The target is a DUF4279 domain-containing protein from an unclassified Methylobacterium.

Target sequence: MTRTDSSPALKAFATLRFEGDSLDVSTLSEMLGVTPTLAYRKGEPYRLGKRGAEKIGETGYWLLNTKDRLGTPELSDHIAFIVDILAGADKDQTFDRLKSAVGAASLSTLVTLFWFGQAGAQPPTIDPRLEGLVRRLRGAIETDFVTKGRDPERIDGRAA

Starting minibinder sequence: GLREGWTYKPSAEFDEGELTVIIIAENPEEEEIYEVIIEGADDLTEEEVEEIAEAVFYKVAGAETLEEAERSIRKYLRNLGYLDVKIIIRELN

A model of the two together, with the target as the first chain:
Amino acid sequence: MTRTDSSPALKAFATLRFEGDSLDVSTLSEMLGVTPTLAYRKGEPYRLGKRGAEKIGETGYWLLNTKDRLGTPELSDHIAFIVDILAGADKDQTFDRLKSAVGAASLSTLVTLFWFGQAGAQPPTIDPRLEGLVRRLRGAIETDFVTKGRDPERIDGRAA
Amino acid sequence: GLREGWTYKPSAEFDEGELTVIIIAENPEEEEIYEVIIEGADDLTEEEVEEIAEAVFYKVAGAETLEEAERSIRKYLRNLGYLDVKIIIRELN
Repeated sequence: MTRTDSSPALKAFATLRFEGDSLDVSTLSEMLGVTPTLAYRKGEPYRLGKRGAEKIGETGYWLLNTKDRLGTPELSDHIAFIVDILAGADKDQTFDRLKSAVGAASLSTLVTLFWFGQAGAQPPTIDPRLEGLVRRLRGAIETDFVTKGRDPERIDGRAA
Repeated sequence: GLREGWTYKPSAEFDEGELTVIIIAENPEEEEIYEVIIEGADDLTEEEVEEIAEAVFYKVAGAETLEEAERSIRKYLRNLGYLDVKIIIRELN
């Protein structure tokens, strides 16, 4: 049995998202030790893509998407990546500083989890470590779990 | 979810910041055609178009209403960083 033929997961990614009027992009990025996928301050112009229209941030925004950071379809790997950012190498100091900064700036914290699975696959369970960290930031986890439909086969005589 | 006994034929086209996904769903007796137009997601690569179109397809096919499908598609696009897209979903025929 090969992984590609029997693997229940086809695609996955996770995002770490902070929003708020007082969001400071540089401070948050330096604190987390990563470059965000998209970030801007309230009132700051930003673009989506090279030819995208210039837009103005209605609030501060900071988004990291694991889609282009990891090539694995396993959601657990993407979750581990987010956990490492939040509580990685400088675990207690980094997280305590993050928690304090999020609170002081009244930032909304959201982690989103995307998973695309084979037909009939069961959605993955969420690592309790992620749940614990997000709860301590007073944030939320949002899921977007989708399964592939059946392969295109005509099953005449089986239709209801 | 996808309905038993139905065949689904999705296709996508991207031109000048407009992504159009056509979904033909059929069984021996019926045909449903859905058109999803997404504007404001400029500068998509061919791979990005294919990935987004696949997600759009399964969200439309799995939704109970077009309003639900739109909300699901918008959530997906926001997670990719496309915050201010216009989404139009129509059932044709």

Every structure here is a computed model of target and binder together, and every binding outcome is predicted rather than measured.

## Round 1: Position 54

The binder's glutamate 54, in helix 2, is mutated to aspartate. The glutamate forms a salt bridge with target Lys11.

According to the prediction, the variant binds worse than its parent, the starting design, which stays. Asp54 keeps the bridge, but the binder shifts and its Asp42 leaves target Gly52. Holding the bridge with a shorter side chain may pull the binder out of place.

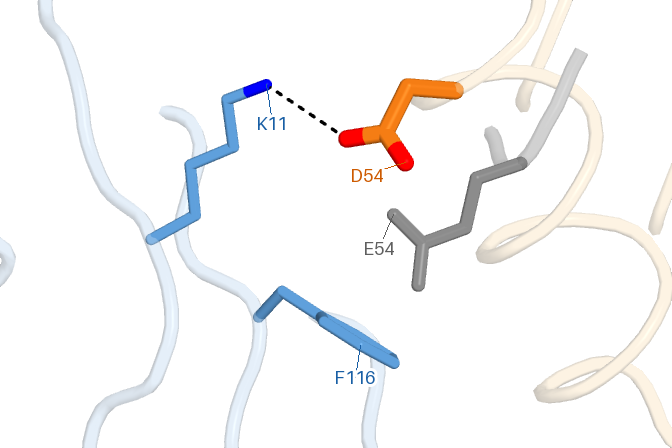
Glutamate 54 (gray) to aspartate (orange), with target Lys11 and Phe116 in blue. Dashes in these pictures mark polar contacts in a single prediction; the discussion ignores those that don't recur across predictions.

## Round 2: Position 84

The mutation is aspartate 84 to glutamate, in a binder loop that grazes target Lys55.

On a quick pass, the change seems neutral for predicted binding, and it is not kept. The pose shifts and Glu84 lies near target Glu58, so the extra reach appears to find only a like charge.

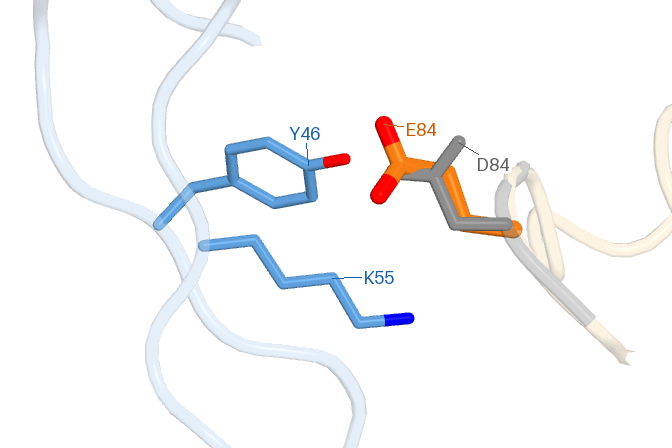
Aspartate 84 to glutamate, with target Tyr46 and Lys55.

## Round 3: Positions 75 and 82

Lysine 75 to alanine comes with tyrosine 82 to leucine. The lysine, in binder helix 3, rests against target Glu142 and Asp144 and hydrogen-bonds to the Thr143 backbone. The loop tyrosine lies against target Leu48.

The pair makes predicted binding about the same, and the parent stays. In a shifted pose, Ala75 has no lasting contact and Leu82 only brushes Leu48, suggesting that neither original side chain is essential.

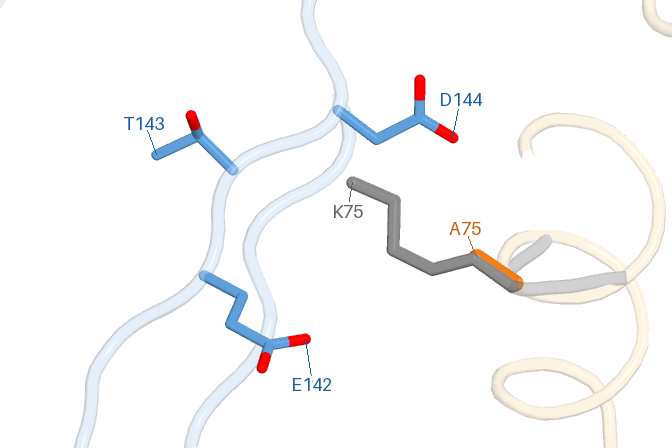
Lysine 75 to alanine, with target Glu142, Thr143 and Asp144.

## Round 4: Positions 1 and 23

The binder takes glycine 1 to proline at its N-terminus and isoleucine 23 to threonine in strand 2. Neither original residue touches the target consistently.

The prediction has this variant binding better, and it becomes the parent. The new residues make no stable contact either, so the contacts do not explain the gain.

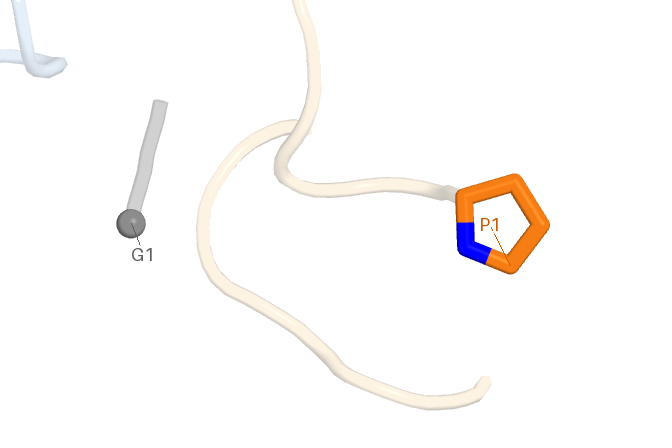
Glycine 1 to proline, with the old binder superimposed on the new pose.

## Round 5: Positions 75 and 82

Lysine 75 to arginine is paired with tyrosine 82 to methionine. In this parent the lysine meets target Asp144 and the Thr143 backbone, and the tyrosine meets target Leu48.

At first look, the pair seems to hurt predicted binding and is dropped. Arg75 forms a salt bridge with target Glu142, Met82 hardly reaches Leu48, and the pose moves. The new bridge may favor a poorer placement, though the methionine could also be responsible.

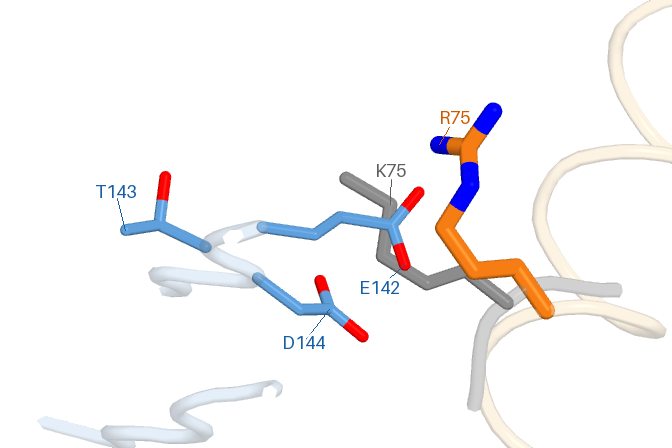
Lysine 75 to arginine, with target Glu142, Thr143 and Asp144.

## Round 6: Positions 58 and 79

The mutations are tyrosine 58 to methionine in helix 2 and asparagine 79 to tyrosine in helix 3. Binder Tyr58 leans on target Phe116 and Lys148. Binder Asn79 sits against target Phe13, Thr15 and Thr112, hydrogen-bonding to Thr112 and, through its backbone, to target Asn65.

Together they make predicted binding far weaker, and the parent stays. No reliable pose emerges. A large ring may not fit the asparagine's site, but the loss of Tyr58 is an equally open explanation.

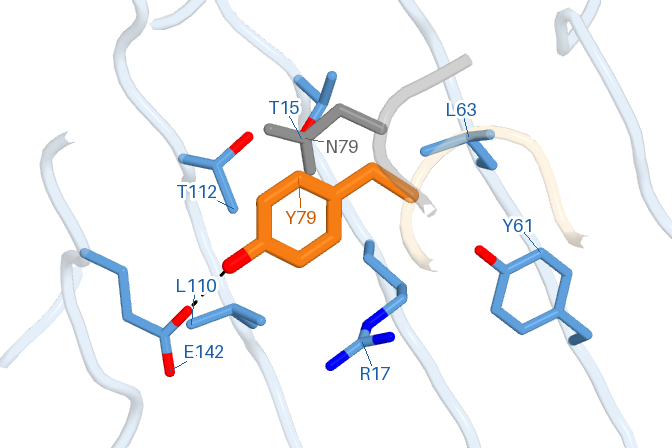
Asparagine 79 to tyrosine, with target residues including Thr15, Leu63 and Thr112.

## Round 7: Positions 59 and 75

Lysine 59 to tyrosine accompanies lysine 75 to asparagine. Binder Lys59, in helix 2, forms a salt bridge with target Asp144 and touches Val146, while binder Lys75 meets target Thr143 and Asp144.

The variant is predicted to bind far worse and is discarded. It cannot be placed with confidence. Removing both positive charges beside Asp144 is a plausible cause.

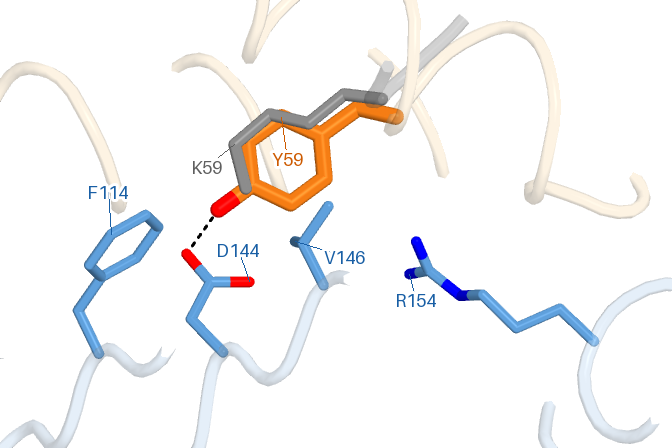
Lysine 59 to tyrosine, with target Phe114, Asp144, Val146 and Arg154.

## Round 8: Positions 42 and 54

Aspartate 42 to valine joins glutamate 54 to tyrosine. The binder's loop aspartate touches target Gly52 and hydrogen-bonds to the Ala53 backbone. In this parent, the glutamate only skims target Phe116.

A quick read of the prediction suggests the pair hurts binding, so neither is kept. Val42 lies against target Leu48 and Gly52, Tyr54 finds no steady partner, and the shifted binder's Asn79 loses target Phe13. The new hydrophobic contact may not repay the lost hydrogen bond.

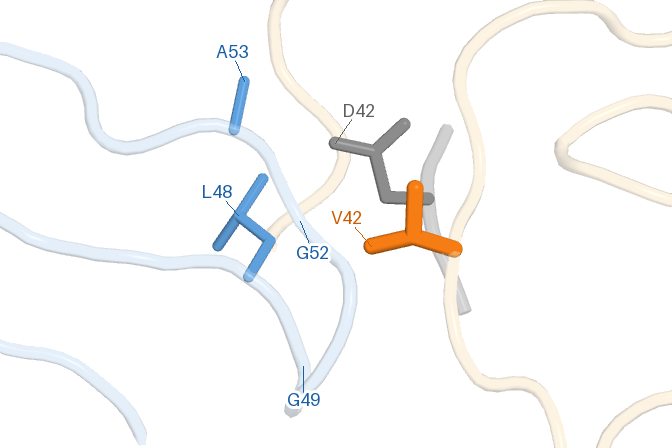
Aspartate 42 to valine, with target Leu48, Gly49, Gly52 and Ala53.

## Round 9: Positions 75 and 80

Binder helix 3 takes lysine 75 to leucine and leucine 80 to glutamine. The lysine contacts target Thr143 and Asp144, and Leu80 rests on target Phe13 and Lys67.

These mutations make computed binding much weaker, leave no dependable pose and are dropped. A polar amide probably suits the Phe13 ring poorly, although its effect is not isolated.

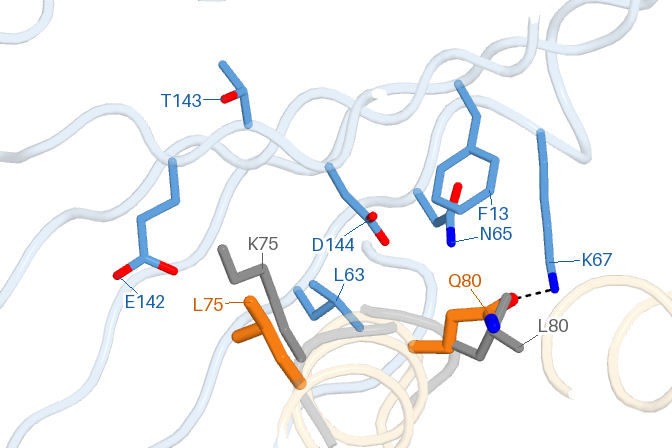
Leucine 80 to glutamine and lysine 75 to leucine, with target residues including Phe13, Lys67, Thr143 and Asp144.

## Round 10: Position 75

Lysine 75 to tyrosine is tried alone, replacing the side chain that meets target Asp144 and the Thr143 backbone.

According to the prediction, it binds far worse than the parent, which stays. The placement is uncertain. Since alanine is tolerated in round 3, the trouble is more likely the ring's bulk than the lysine's absence.

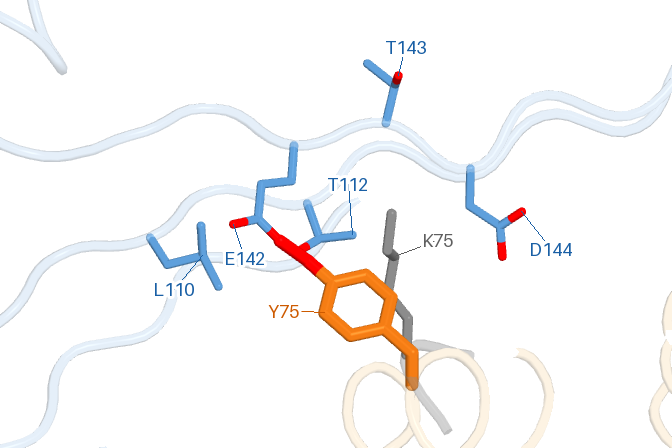
Lysine 75 to tyrosine, with target Leu110, Thr112, Glu142, Thr143 and Asp144.

## Round 11: Positions 10 and 83

Two binder loops change, with proline 10 to leucine and leucine 83 to glutamate. The proline has no regular contact, while Leu83 sits on target Tyr61.

In brief, the pair seems binding-neutral in the model and is not carried forward. The pose shifts, and Leu10 touches target Pro152 and makes backbone hydrogen bonds with Glu153 and Ile155. Binder Leu2 and Trp6 gain target Arg150, and binder Tyr8 gains Pro152. However, Glu83 approaches the like-charged target Glu19, and binder Asp42, Asp43 and Tyr82 lose contacts with target Ala53, Arg51 and Leu48, respectively. Gains and losses may cancel.

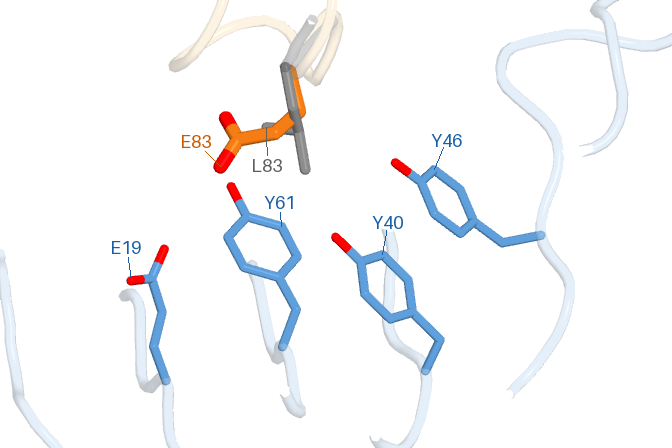
Leucine 83 to glutamate, with target Glu19, Tyr40, Tyr46 and Tyr61.

## Round 12: Position 78

Arginine 78 to glutamate reverses a charge in binder helix 3. The arginine forms a salt bridge with target Glu19 but also lies close to target Arg17.

The reversal makes predicted binding stronger and gives a new parent. Glu78 only grazes target Tyr61 and Leu63, but binder Leu83 gains target Leu38 and binder Asp84 hydrogen-bonds to target Tyr46. Relief of repulsion from Arg17 may let this loop settle. The gain comes even though binder Lys75 loses its contacts, Asp42 loses its hydrogen bond and Glu48 nears target Asp68.

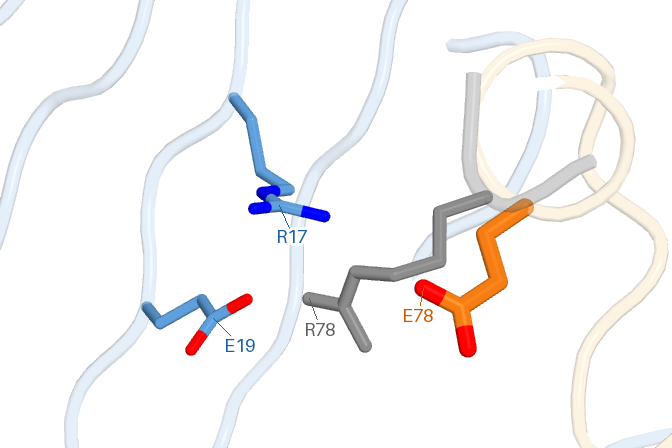
Arginine 78 to glutamate, with target Arg17 and Glu19.

## Round 13: Positions 42 and 76

Aspartate 42 to serine comes with tyrosine 76 to tryptophan. The aspartate now touches target Arg51, and the tyrosine, in binder helix 3, lies against target Phe13 and Phe114.

On a quick pass, the pair seems to hurt predicted binding badly, so the parent stays. Ser42 scarcely reaches target Leu48 and Gly52. Trp76 keeps both phenylalanines, but the binder moves and its Asp84 loses a salt bridge with target Lys55. The larger ring may force that movement, though the serine could contribute.

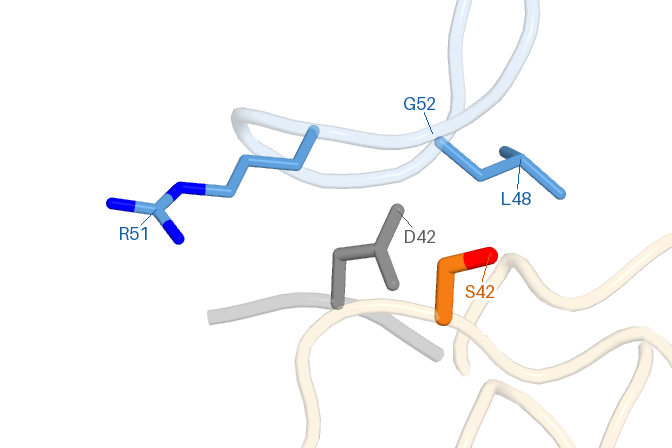
Aspartate 42 to serine, with target Leu48, Arg51 and Gly52.

## Round 14: Positions 43 and 48

The mutations are aspartate 43 to histidine and glutamate 48 to phenylalanine. The binder's loop aspartate touches target Lys50 and holds Arg51 by a salt bridge and a hydrogen bond to its backbone. The glutamate, in helix 2, is near target Asp68.

The variant is predicted to bind worse and is dropped. His43 contacts target Leu48 and Gly49, Phe48 rests on target Lys67, and binder Asp84 loses its bridge to target Lys55. The lost salt bridges probably outweigh any relief near Asp68.

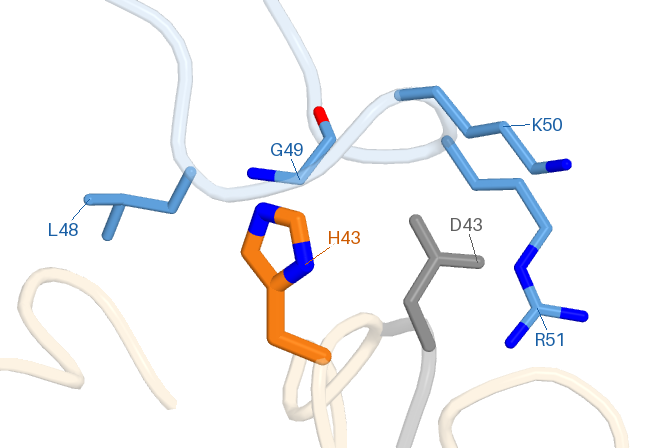
Aspartate 43 to histidine, with target Leu48, Gly49, Lys50 and Arg51.

## Round 15: Positions 5 and 42

Glycine 5 to valine, in binder helix 1, accompanies aspartate 42 to glutamine. The glycine brushes target Pro152, and the aspartate meets target Arg51.

At first look, the pair seems to weaken modelled binding, and neither is kept. Val5 settles against Pro152, Gln42 touches target Gly52, and binder Asp84 loses packing with target Lys55. Removing an acid beside a basic target loop may be the cost, consistent with the valine and serine variants.

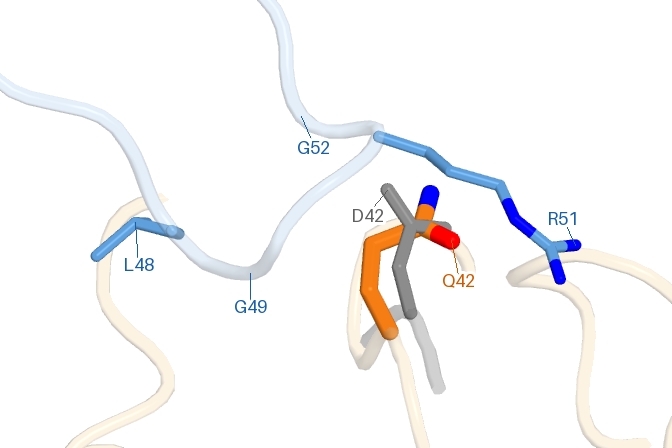
Aspartate 42 to glutamine, with target Leu48, Gly49, Arg51 and Gly52.

## Round 16: Positions 43 and 79

Aspartate 43 to serine joins asparagine 79 to leucine. The aspartate engages target Lys50 and Arg51, while the asparagine touches target Thr15 and hydrogen-bonds with Asn65 and Thr112.

The pair makes predicted binding far weaker and is discarded. There is no trustworthy pose, but serine cannot form a salt bridge and a leucine side chain cannot hydrogen-bond, so either loss could matter.

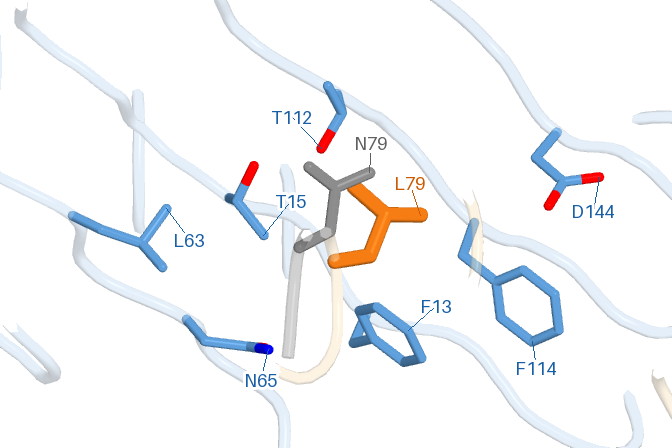
Asparagine 79 to leucine, with target residues including Phe13, Thr15, Asn65 and Thr112.

## Round 17: Positions 1 and 55

Proline 1 to glycine restores the binder's original N-terminus, alongside alanine 55 to isoleucine in helix 2. Neither outgoing residue has a persistent target contact.

According to the prediction, the variant binds better, and it becomes the parent. Gly1 has no steady partner, while Ile55 reaches target Phe114 and Phe116. Covering these rings with a larger hydrophobic side chain is a plausible benefit, although the mutations are not tested separately.

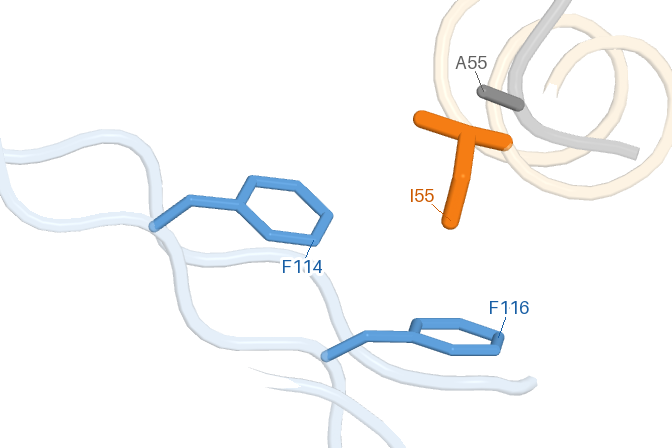
Alanine 55 to isoleucine, with target Phe114 and Phe116.

## Round 18: Position 76

Tyrosine 76 to lysine replaces the binder ring lying against target Phe13 and Phe114.

The mutation seems to hurt predicted binding severely, and the parent stays. No convincing pose is found. Lysine likely gives up aromatic packing while bringing a charge onto a nonpolar surface.

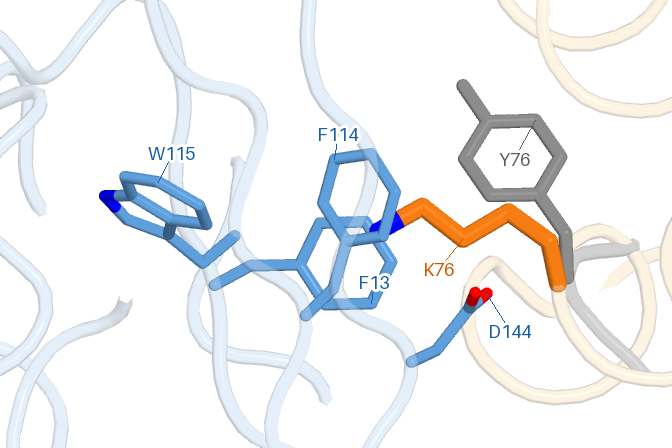
Tyrosine 76 to lysine, superimposed on the parent's pose, with target Phe13, Phe114, Trp115 and Asp144.

## What the target wants

The best design is the round 17 variant, carrying isoleucine 23 to threonine, alanine 55 to isoleucine and arginine 78 to glutamate. It is predicted to bind far better than the start, with a confidently modelled interface.

Final sequence: GLREGWTYKPSAEFDEGELTVITIAENPEEEEIYEVIIEGADDLTEEEVEEIAEIVFYKVAGAETLEEAERSIRKYLENLGYLDVKIIIRELN

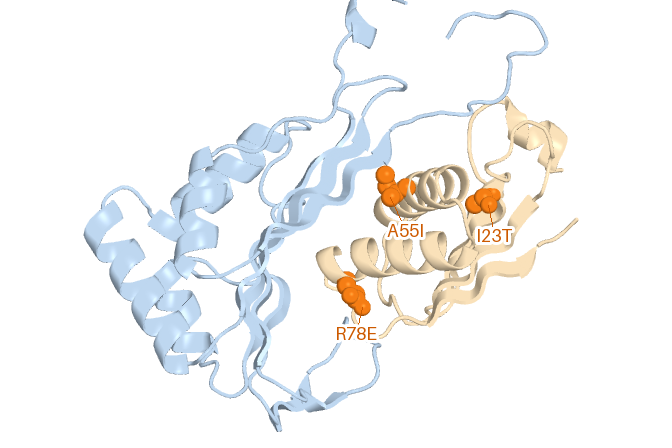
The final complex, with the target pale blue, the binder pale orange and side chains that differ from the start as orange spheres.

The predictions favor hydrophobic cover for the target's strand residues Phe13, Phe114 and Phe116, supplied by binder Ile55, Tyr58, Tyr76 and Leu80. Beside that patch, they favor a compact hydrogen-bonding residue, binder Asn79, against target Thr112.

Around the edge, they favor complementary charges: binder Asp42 and Asp43 by the target's Lys50 and Arg51 loop, and binder Glu51, Glu54, Lys59 and Asp84 opposite target Lys67, Lys11, Asp144 and Lys55, respectively. Many of these preferences rest on paired mutations or modelled contacts alone.

Single mutations give the clearest predictions of what to avoid in the binder: shortening Glu54, placing a bulky ring at 75, replacing Tyr76 with lysine, and keeping arginine rather than glutamate at 78, near target Arg17.